# Side-chain swaps in an antibody Fv directed at a DUF982 protein

The target was the DUF982 domain-containing protein of Aquibium oceanicum.

Target sequence: MMKDRRFKSSIVIEPRLGRVREVRSLREAAEALLRDWPGDDLPKRQKAMATCLSALKGDVQPHRARRDFIEAAREARLLMGD

Starting Fv (residues marked HC for heavy chain or LC for light, each numbered sequentially): VH: EVQLVESGGGLVKPGGSLKLSCAASGFTFSIYKMSWVRQTPEKRLEWVAMINHNGSEKYYPDSVKGRFTISRDNAKNTLYLQMSSLRSEDTAMYYCARPSADGGLAYWGQGTLVTVSA VL: DIQMTQSPASQSASLGESVTITCLASQTISNYLAWYQQKPGKSPQLLIYAANSRADGVPSRFSGSGSGTKFSFKISSLQAEDFVSYYCQQVFSYPQTFGGGTKLEIK

Predicted structure:
């Protein structure tokens, strides 16, 4: 059973120049990784998706998905604030 | 309508100090990194400082390190540049700019002029 | 520090022609290059980011190319308003240095 959980604090990404998106939860992070990334072959994107899905299943804590999402956003040059 | 409005420029003697302000509006200031860029009388552009969204990281080129301090007040939507030990080569138009996540400077203010002259 | 060598420093051209401006980085900057236009008395405006992506509202006659150390900026079919100054900037590492600029003048 998958269950959405909120992050302790939100993450801000810029998927398009001048357009920002606040990422507040596991589900929003997974959705951003699917829809907002510049490519699907970035190693940290793949890791972040796996950790987000594991956290949605309850197998890992949300803070680990948050950490991995931030590193994926930095790799893709989308990170505005964390 | 992103707006960045610089103020605080003026005439100052070498060795003097000046504090620039940049009033930001039209966006959520507290989530963006911000930069100062200057343009010399010879029209050269020089990046001067960057501060991340919460002020925990600040960067400067060697030309101003130790003399200039970038800061921000997120409650007031204001970016600052404290300049001290001013030199004639610091004479320039000073711009406030908002970088994108990629690093390009998507929005610029109109600038405030700093003249350092005896 | 990464030095950006921009050439030419000035260029004359006629309406409707095409021009190319070059920036060379002293070391690789991947695709972390921006191009700016500056009209007299105004602040710079971002035209190209990530070496080849146009910012919103930038006409298609402006284009960028390159990666690594050599970058080109091209204006096709020059319009009267294009005869102004242009700058590149590397945004790969601090200090995020600019090229020396190119002034484009009508012949």
């Amino acid at each position: 059973m998958m269950k959405d959980r909120r992050f302790k604090s939100s993450i801000v990404i810029e998927p398009r120049l001048g357009r920002v998106r606040e990422v507040r939860s596991l589900r929003e992070a997974a959705e951003a990784l699917l829809r907002d990334w510049p490519g699907d072959d970035l190693p940290k994107r793949q890791k972040a998706m796996a950790t987000c899905l594991s956290a949605l299943k309850g197998d890992v804590q949300p803070h680990r998905a948050r950490r991995d999402f931030i590193e994926a956003a930095r790799e893709a040059r989308l990170l505005m604030g964390d | 309508e992103v707006q960045l409005v610089e103020s605080g420029g003026g005439l100052v003697k070498p060795g003097g100090s000046l504090k620039l302000s940049c009033a930001a509006s039209g966006f959520t200031f507290s989530i963006y990194k911000m930069s100062w860029v200057r343009q010399t009388p010879e029209k050269r552009l020089e990046w001067v400082a960057m501060i991340n969204h919460n002020g925990s990281e600040k960067y400067y080129p060697d030309s101003v390190k130790g003399r200039f301090t970038i800061s921000r007040d997120n409650a007031k939507n204001t970016l600052y540049l404290q300049m001290s030990s001013l030199r004639s080569e610091d004479t320039a138009m000073y711009y406030c700019a908002r970088p994108s996540a990629d690093g390009g400077l998507a929005y610029w203010g109109q600038g405030t002029l700093v003249t350092v002259s005896a | 520090d990464i030095q950006m060598t921009q050439s030419p420093a000035s260029q004359s051209a006629s309406l409707g022609e095409s021009v190319t401006i070059t920036c060379l980085a002293s070391q690789t900057i991947s695709n972390y290059l921006a191009w700016y236009q500056q009209k007299p008395g105004k602040s710079p405006q971002l035209l190209i980011y990530a070496a080849n992506s146009r910012a919103d509202g930038v006409p298609s006659r402006f284009s960028g190319s390159g990666s690594g150390t050599k970058f080109s900026f091209k204006i096709s079919s020059l319009q009267a308003e294009d005869f102004v100054s242009y700058y590149c900037q590397q945004v790969f590492s601090y200090p995020q240095t600019f090229g020396g600029g190119t002034k484009l003048e009508i012949k």

All binding outcomes were predictions, drawn from complexes that were themselves modeled rather than measured.

## The light chain and CDR-H3

Step 1 paired LC Tyr32→Asn with LC Pro95→Ser. The tyrosine had rested against target Arg77, while the proline had no persistent contact. The predicted outcome for target engagement was a loss, and the starting design remained the incumbent. No reliable pose emerged. Removing an aromatic surface from beside the arginine may have mattered, but the swaps were not separated.

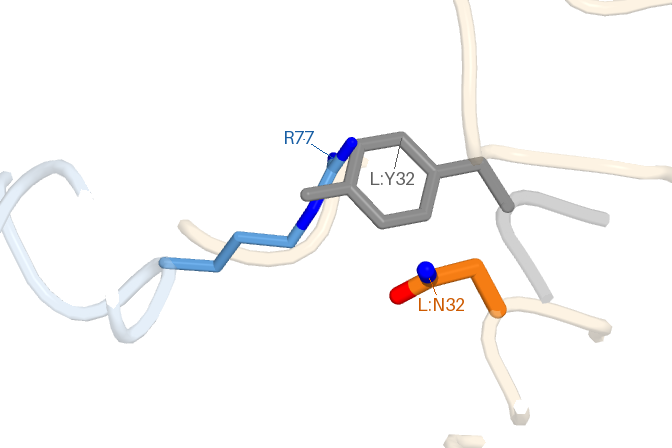
LC Tyr32→Asn beside target Arg77, with the old side chain gray, the new one orange and target residues blue. Each close-up shows one of several predicted models, with close polar atoms joined by dashes; only those that persist from model to model count as bonds in the text.

Step 2 made HC Pro99→Gly, at a CDR-H3 position that grazed target Met80. The swap rendered the binder more potent in the prediction, and it became the incumbent. Glycine still only grazed Met80, but HC Asp102 gained a backbone hydrogen bond to target Arg77. Releasing the proline's constraint probably let the loop settle more favorably.

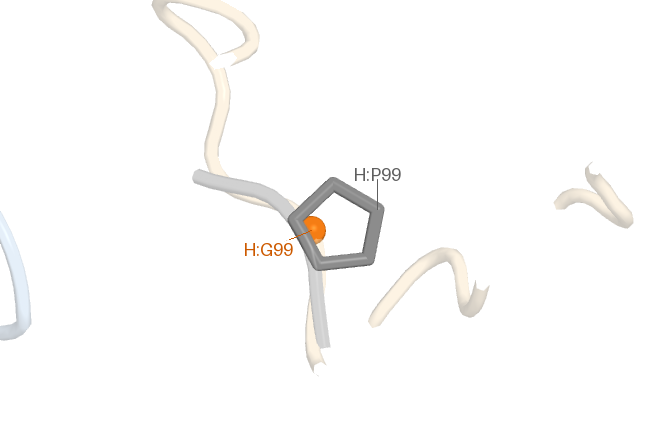
HC Pro99→Gly, with no target residue near enough to draw.

Step 3 combined HC Ser100→Tyr and LC Val91→Glu. The serine had brushed target Glu14, Leu17 and Met80, and the valine had a backbone hydrogen bond to Arg77. For this pair, computed binding was far lower, and both swaps were dropped. The complex could not be modeled with confidence, so crowding by tyrosine and poor accommodation of glutamate both remained possible.

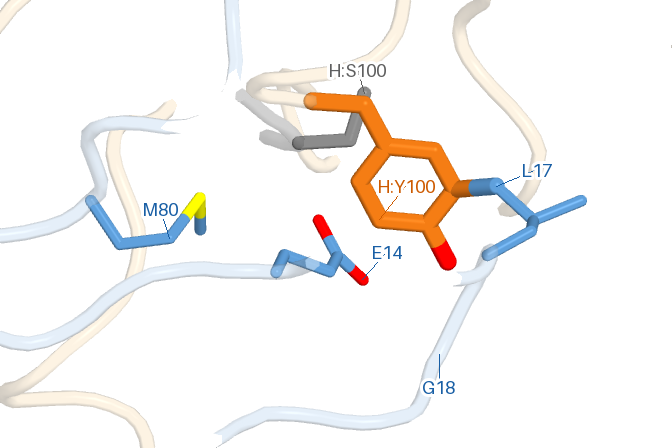
HC Ser100→Tyr near target Glu14, Leu17, Gly18 and Met80.

## The target's C-terminal tail and Leu17 loop

Step 4 introduced HC His53→Arg and HC Ala106→Asp, replacing residues that lay against target Gly81 and Leu17, respectively. Swapping these in left a much stronger predicted binder, the new incumbent. HC Arg53 and HC Ile31 each formed a main-chain hydrogen bond with Gly81, while HC Lys33 met Gly81 and HC Ile31 met Met80. HC Asp106 kept the Leu17 contact, although near the like-charged target Glu14. A better grip on the tail plausibly explained the gain, but neither swap was tested alone.

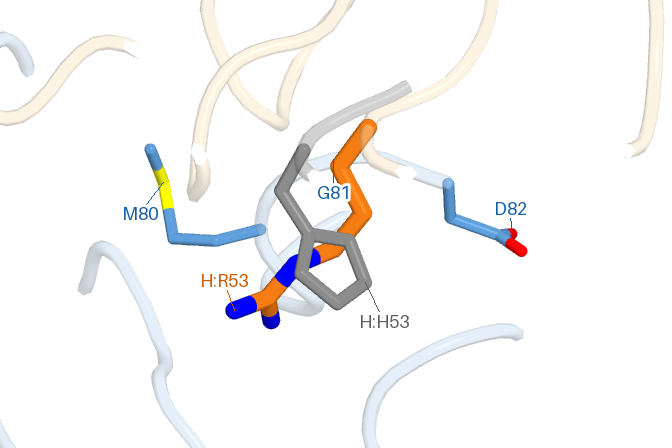
HC His53→Arg beside target Met80, Gly81 and Asp82.

Step 5 comprised HC Asn52→Trp, LC Asp56→Gly and LC Phe92→Trp. The old residues had, respectively, skimmed target Gly81, formed a salt bridge with Arg19 and made a backbone hydrogen bond to Arg77. Against the incumbent, this variant likely lost heavily on predicted binding. HC Trp52 lay against Leu79 and Gly81, and LC Trp92 added packing with Arg77. However, the pose shifted, the salt bridge vanished, and HC Ile31 and HC Lys33 released Gly81, losses that apparently outweighed the added surface.

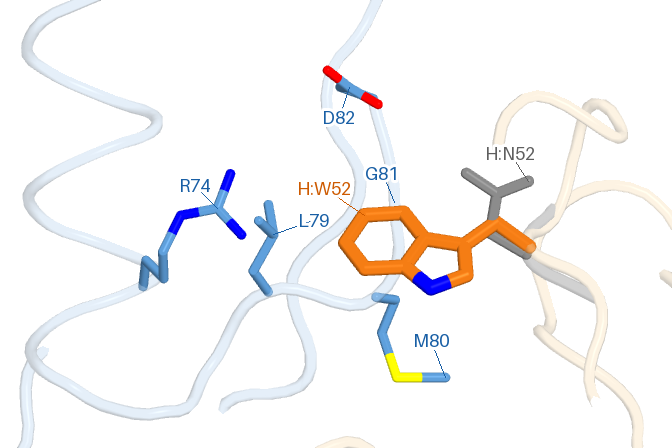
HC Asn52→Trp near target Arg74 and Leu79 to Asp82, with the old binder overlaid on the new pose.

Step 6 made HC Asp106→Glu, lengthening the side chain that touched target Leu17 near Glu14. For this variant, the computed strength of binding shrank sharply. Glutamate had the same neighbors, yet HC Ile31 lost Met80 and Gly81, and HC Lys33 lost Gly81. The extra methylene may have altered how the Fv sat, disturbing the tail from a distance.

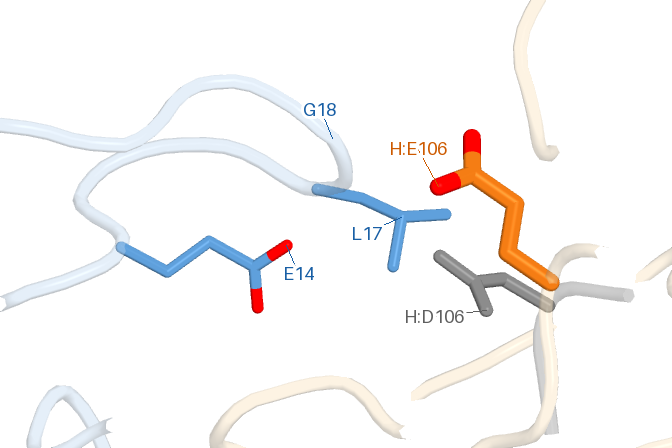
HC Asp106→Glu near target Glu14, Leu17 and Gly18.

## CDR-H1 and its partners

Step 7 joined HC Ile31→Thr, HC Ser100→Thr and HC Asp106→Ala. The isoleucine had contacted target Val20 and Met80 and bonded to Gly81, the serine had brushed Glu14 and Leu17, and the aspartate had rested on Leu17. The modeled outcome for engagement was a large loss. HC Thr31 met Val12 instead, and HC Thr100 leaned on Leu17, which HC Ala106 scarcely reached. Relieving the like-charge pairing evidently could not offset losing the hydrogen bonds to Gly81 and that from HC Asp102 to Arg77.

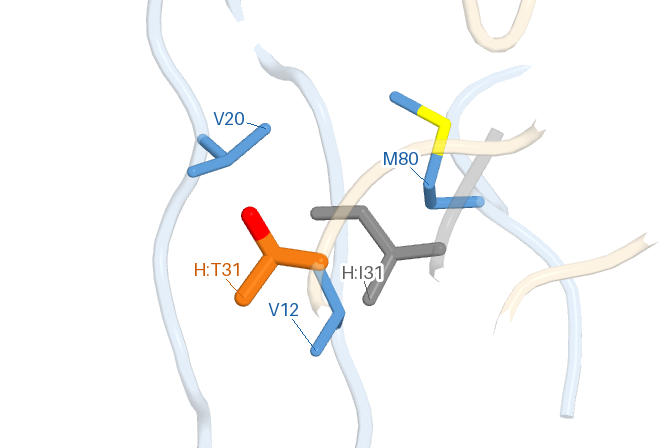
HC Ile31→Thr near target Val12, Val20 and Met80.

Step 8 brought HC Lys33→Tyr, HC Asn52→Asp and LC Phe92→Tyr. The lysine had lain against target Gly81, the asparagine had skimmed it, and the phenylalanine had a backbone bond to Arg77. Together the swaps rendered the binder far less potent in the prediction, with no dependable pose. Removing a positive charge and adding a negative one near the acidic target Asp82 may have contributed.

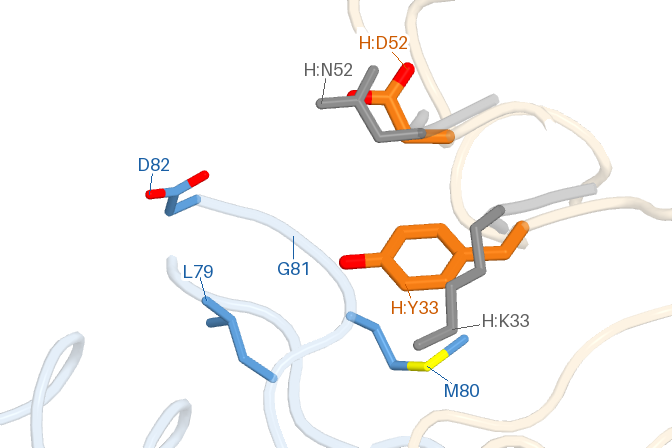
HC Lys33→Tyr and HC Asn52→Asp near target Leu79 to Asp82.

Step 9 made HC Tyr32→Trp, enlarging a ring that sat against target Met80. For this swap, expected binding was much lower. Tryptophan kept Met80 and reached Glu14, Gly18 and Val20, but HC Ile31 and HC Lys33 lost their hold on the tail. The larger ring seemed to gain its contacts at its neighbors' expense.

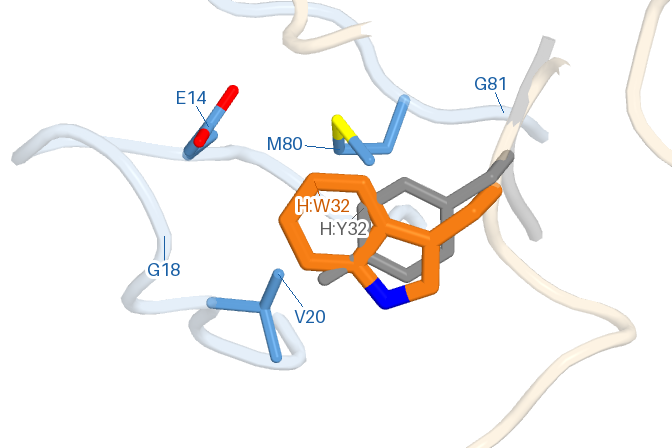
HC Tyr32→Trp among target Glu14, Gly18, Val20, Met80 and Gly81.

Step 10 paired HC Ile31→Phe, at the contact with target Val20, Met80 and Gly81, with HC Ala101→Tyr. The alanine had touched Leu78 and made a backbone hydrogen bond to Glu14. Swapping in both rings left a far weaker predicted binder. HC Phe31 met Val12, Val20 and Glu22, while HC Tyr101 kept the Glu14 bond but traded Leu78 for Arg77 and Leu79. The added bulk probably drove the accompanying shift in pose, which broke the Gly81 bonds and the bond from HC Asp102 to Arg77.

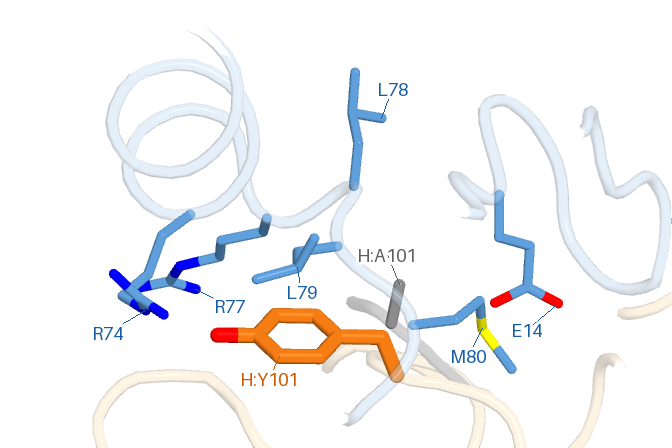
HC Ala101→Tyr near target Glu14, Arg74 and Arg77 to Met80.

## Around target Arg77

Step 11 combined HC Asn52→Tyr, LC Tyr32→Ala and LC Val91→Tyr. The asparagine had skimmed target Gly81, and both LC residues had engaged Arg77. Against the incumbent, the trio likely lost by a wide margin in computed binding. HC Tyr52 bonded to Arg74 and touched Gly81, but LC Ala32 had no lasting contact and LC Tyr91 merely brushed Arg77. HC Asp102 lost its Arg77 bond and LC Asp56 its Arg19 salt bridge, suggesting that the new contacts were poor compensation.

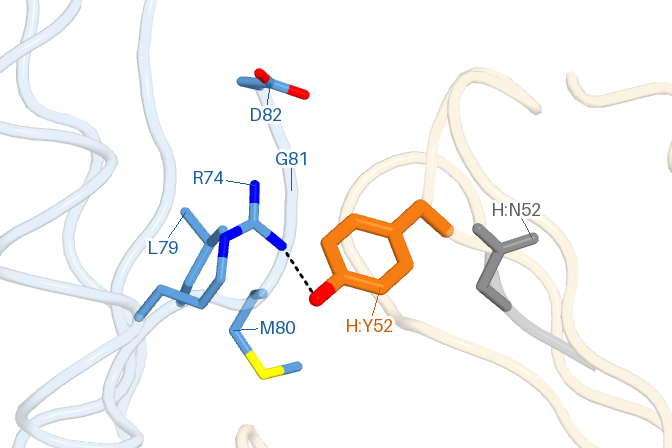
HC Asn52→Tyr near target Arg74 and Leu79 to Asp82.

Step 12 introduced HC Ala101→Met, beside target Glu14 and Leu78, and LC Phe92→Glu, at a backbone bond to Arg77. For this variant, predicted binding strength shrank greatly, and no trustworthy pose was found. Methionine, like tyrosine before it, may have been too large, although neither was isolated.

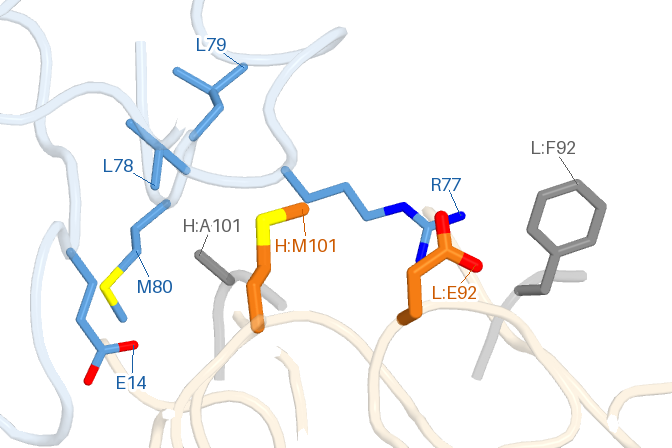
HC Ala101→Met and LC Phe92→Glu near target Glu14 and Arg77 to Met80.

## The rim and the heavy-chain face

Step 13 made HC Gly104→Ala, LC Asn31→Lys and LC Tyr94→Phe, all at positions without sustained target contact. The predicted outcome for engagement was an improvement, and all three entered the incumbent. LC Lys31 grazed target Pro38, while the others still made no regular contact. The contacts did not explain the gain.

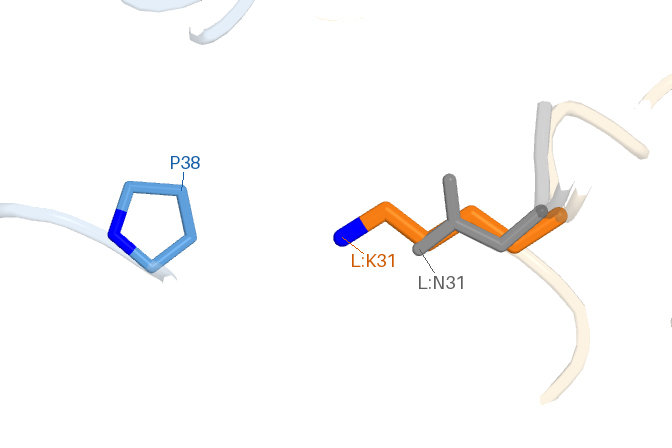
LC Asn31→Lys near target Pro38.

Step 14 joined HC Tyr32→Leu, HC Lys33→His and LC Tyr32→Ser, replacing residues that lay against target Met80, Gly81 and Arg77, respectively. These swaps rendered the binder much less potent in the model, and its placement was uncertain. Disturbing several supports at once probably left too little to position the target.

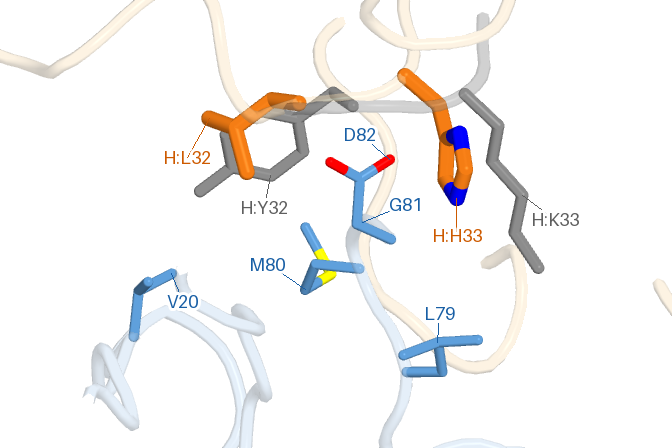
HC Tyr32→Leu and HC Lys33→His near target Val20 and Leu79 to Asp82.

Step 15 comprised HC Ile31→Tyr, HC Asn52→Glu and HC Ser100→Val. The isoleucine had held target Val20, Met80 and Gly81, the asparagine had skimmed Gly81 and Asp82, and the serine had brushed Glu14 and Leu17. For this set, computed binding was far lower. HC Tyr31 met Val12 and Val20 and bonded to Glu22, HC Glu52 only grazed the tail, and HC Val100 pressed against Glu14 and Leu17. HC Asp106 lost Leu17 and the Gly81 bonds disappeared, again suggesting that contacts toward Val12 could not replace the tail.

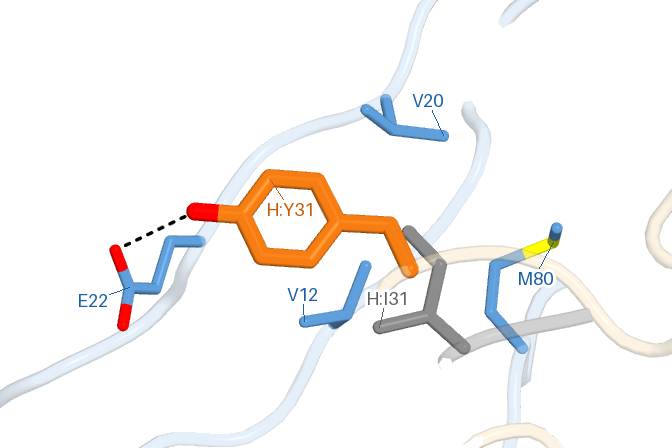
HC Ile31→Tyr near target Val12, Val20, Glu22 and Met80.

Step 16 made HC Met50→Arg, at a position that just reached target Asp82. The swap left an about equally good predicted binder and was not retained. Arginine formed no salt bridge, perhaps being too distant from Asp82, and a new bond from LC Tyr49 to the target Leu17 backbone brought no evident benefit.

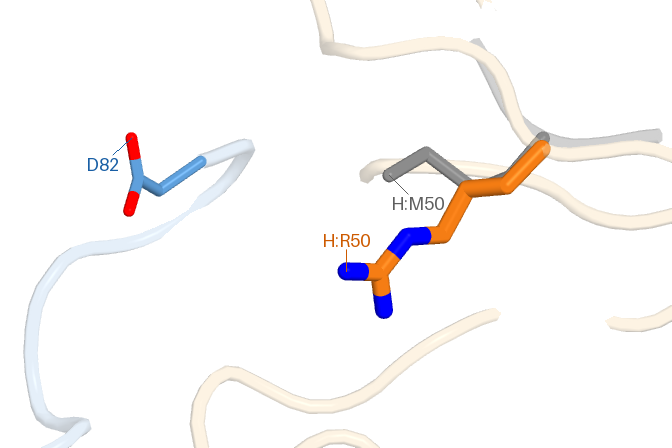
HC Met50→Arg near target Asp82.

## The interface as a whole

The best design, predicted to bind far better than the start and modeled with confidence, carried HC His53→Arg, HC Pro99→Gly, HC Gly104→Ala, HC Ala106→Asp, LC Asn31→Lys and LC Tyr94→Phe.

Final sequence: VH: EVQLVESGGGLVKPGGSLKLSCAASGFTFSIYKMSWVRQTPEKRLEWVAMINRNGSEKYYPDSVKGRFTISRDNAKNTLYLQMSSLRSEDTAMYYCARGSADGALDYWGQGTLVTVSA VL: DIQMTQSPASQSASLGESVTITCLASQTISKYLAWYQQKPGKSPQLLIYAANSRADGVPSRFSGSGSGTKFSFKISSLQAEDFVSYYCQQVFSFPQTFGGGTKLEIK

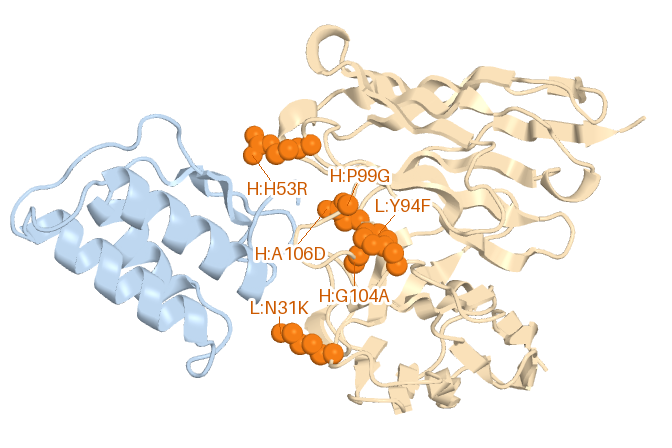
The final complex, with the target pale blue, the binder pale orange and side chains differing from the start as orange spheres.

The predictions favored a close hold on the target's tail: main-chain bonds to Gly81 from HC Ile31 and HC Arg53, HC Lys33 alongside, and HC Ile31 and HC Tyr32 against Met80. In CDR-H3, they favored flexible HC Gly99, small HC Ser100 and HC Ala101 near target Glu14, and aspartate over glutamate at HC position 106. Target Arg77 was best served by the LC Tyr32 ring and backbone bonds from HC Asp102, LC Val91 and LC Phe92. Target Leu17 lay against hydrophobic LC Leu46 and LC Tyr49, and Arg19 paired with acidic LC Asp56.

The predictions disfavored tryptophan at HC position 32 and, less certainly because those swaps came in groups, bulky replacements at HC positions 31, 52, 100 and 101 or loss of the LC Tyr32 ring. Above all, they argued against buying extra contact at the cost of the Gly81 bonds.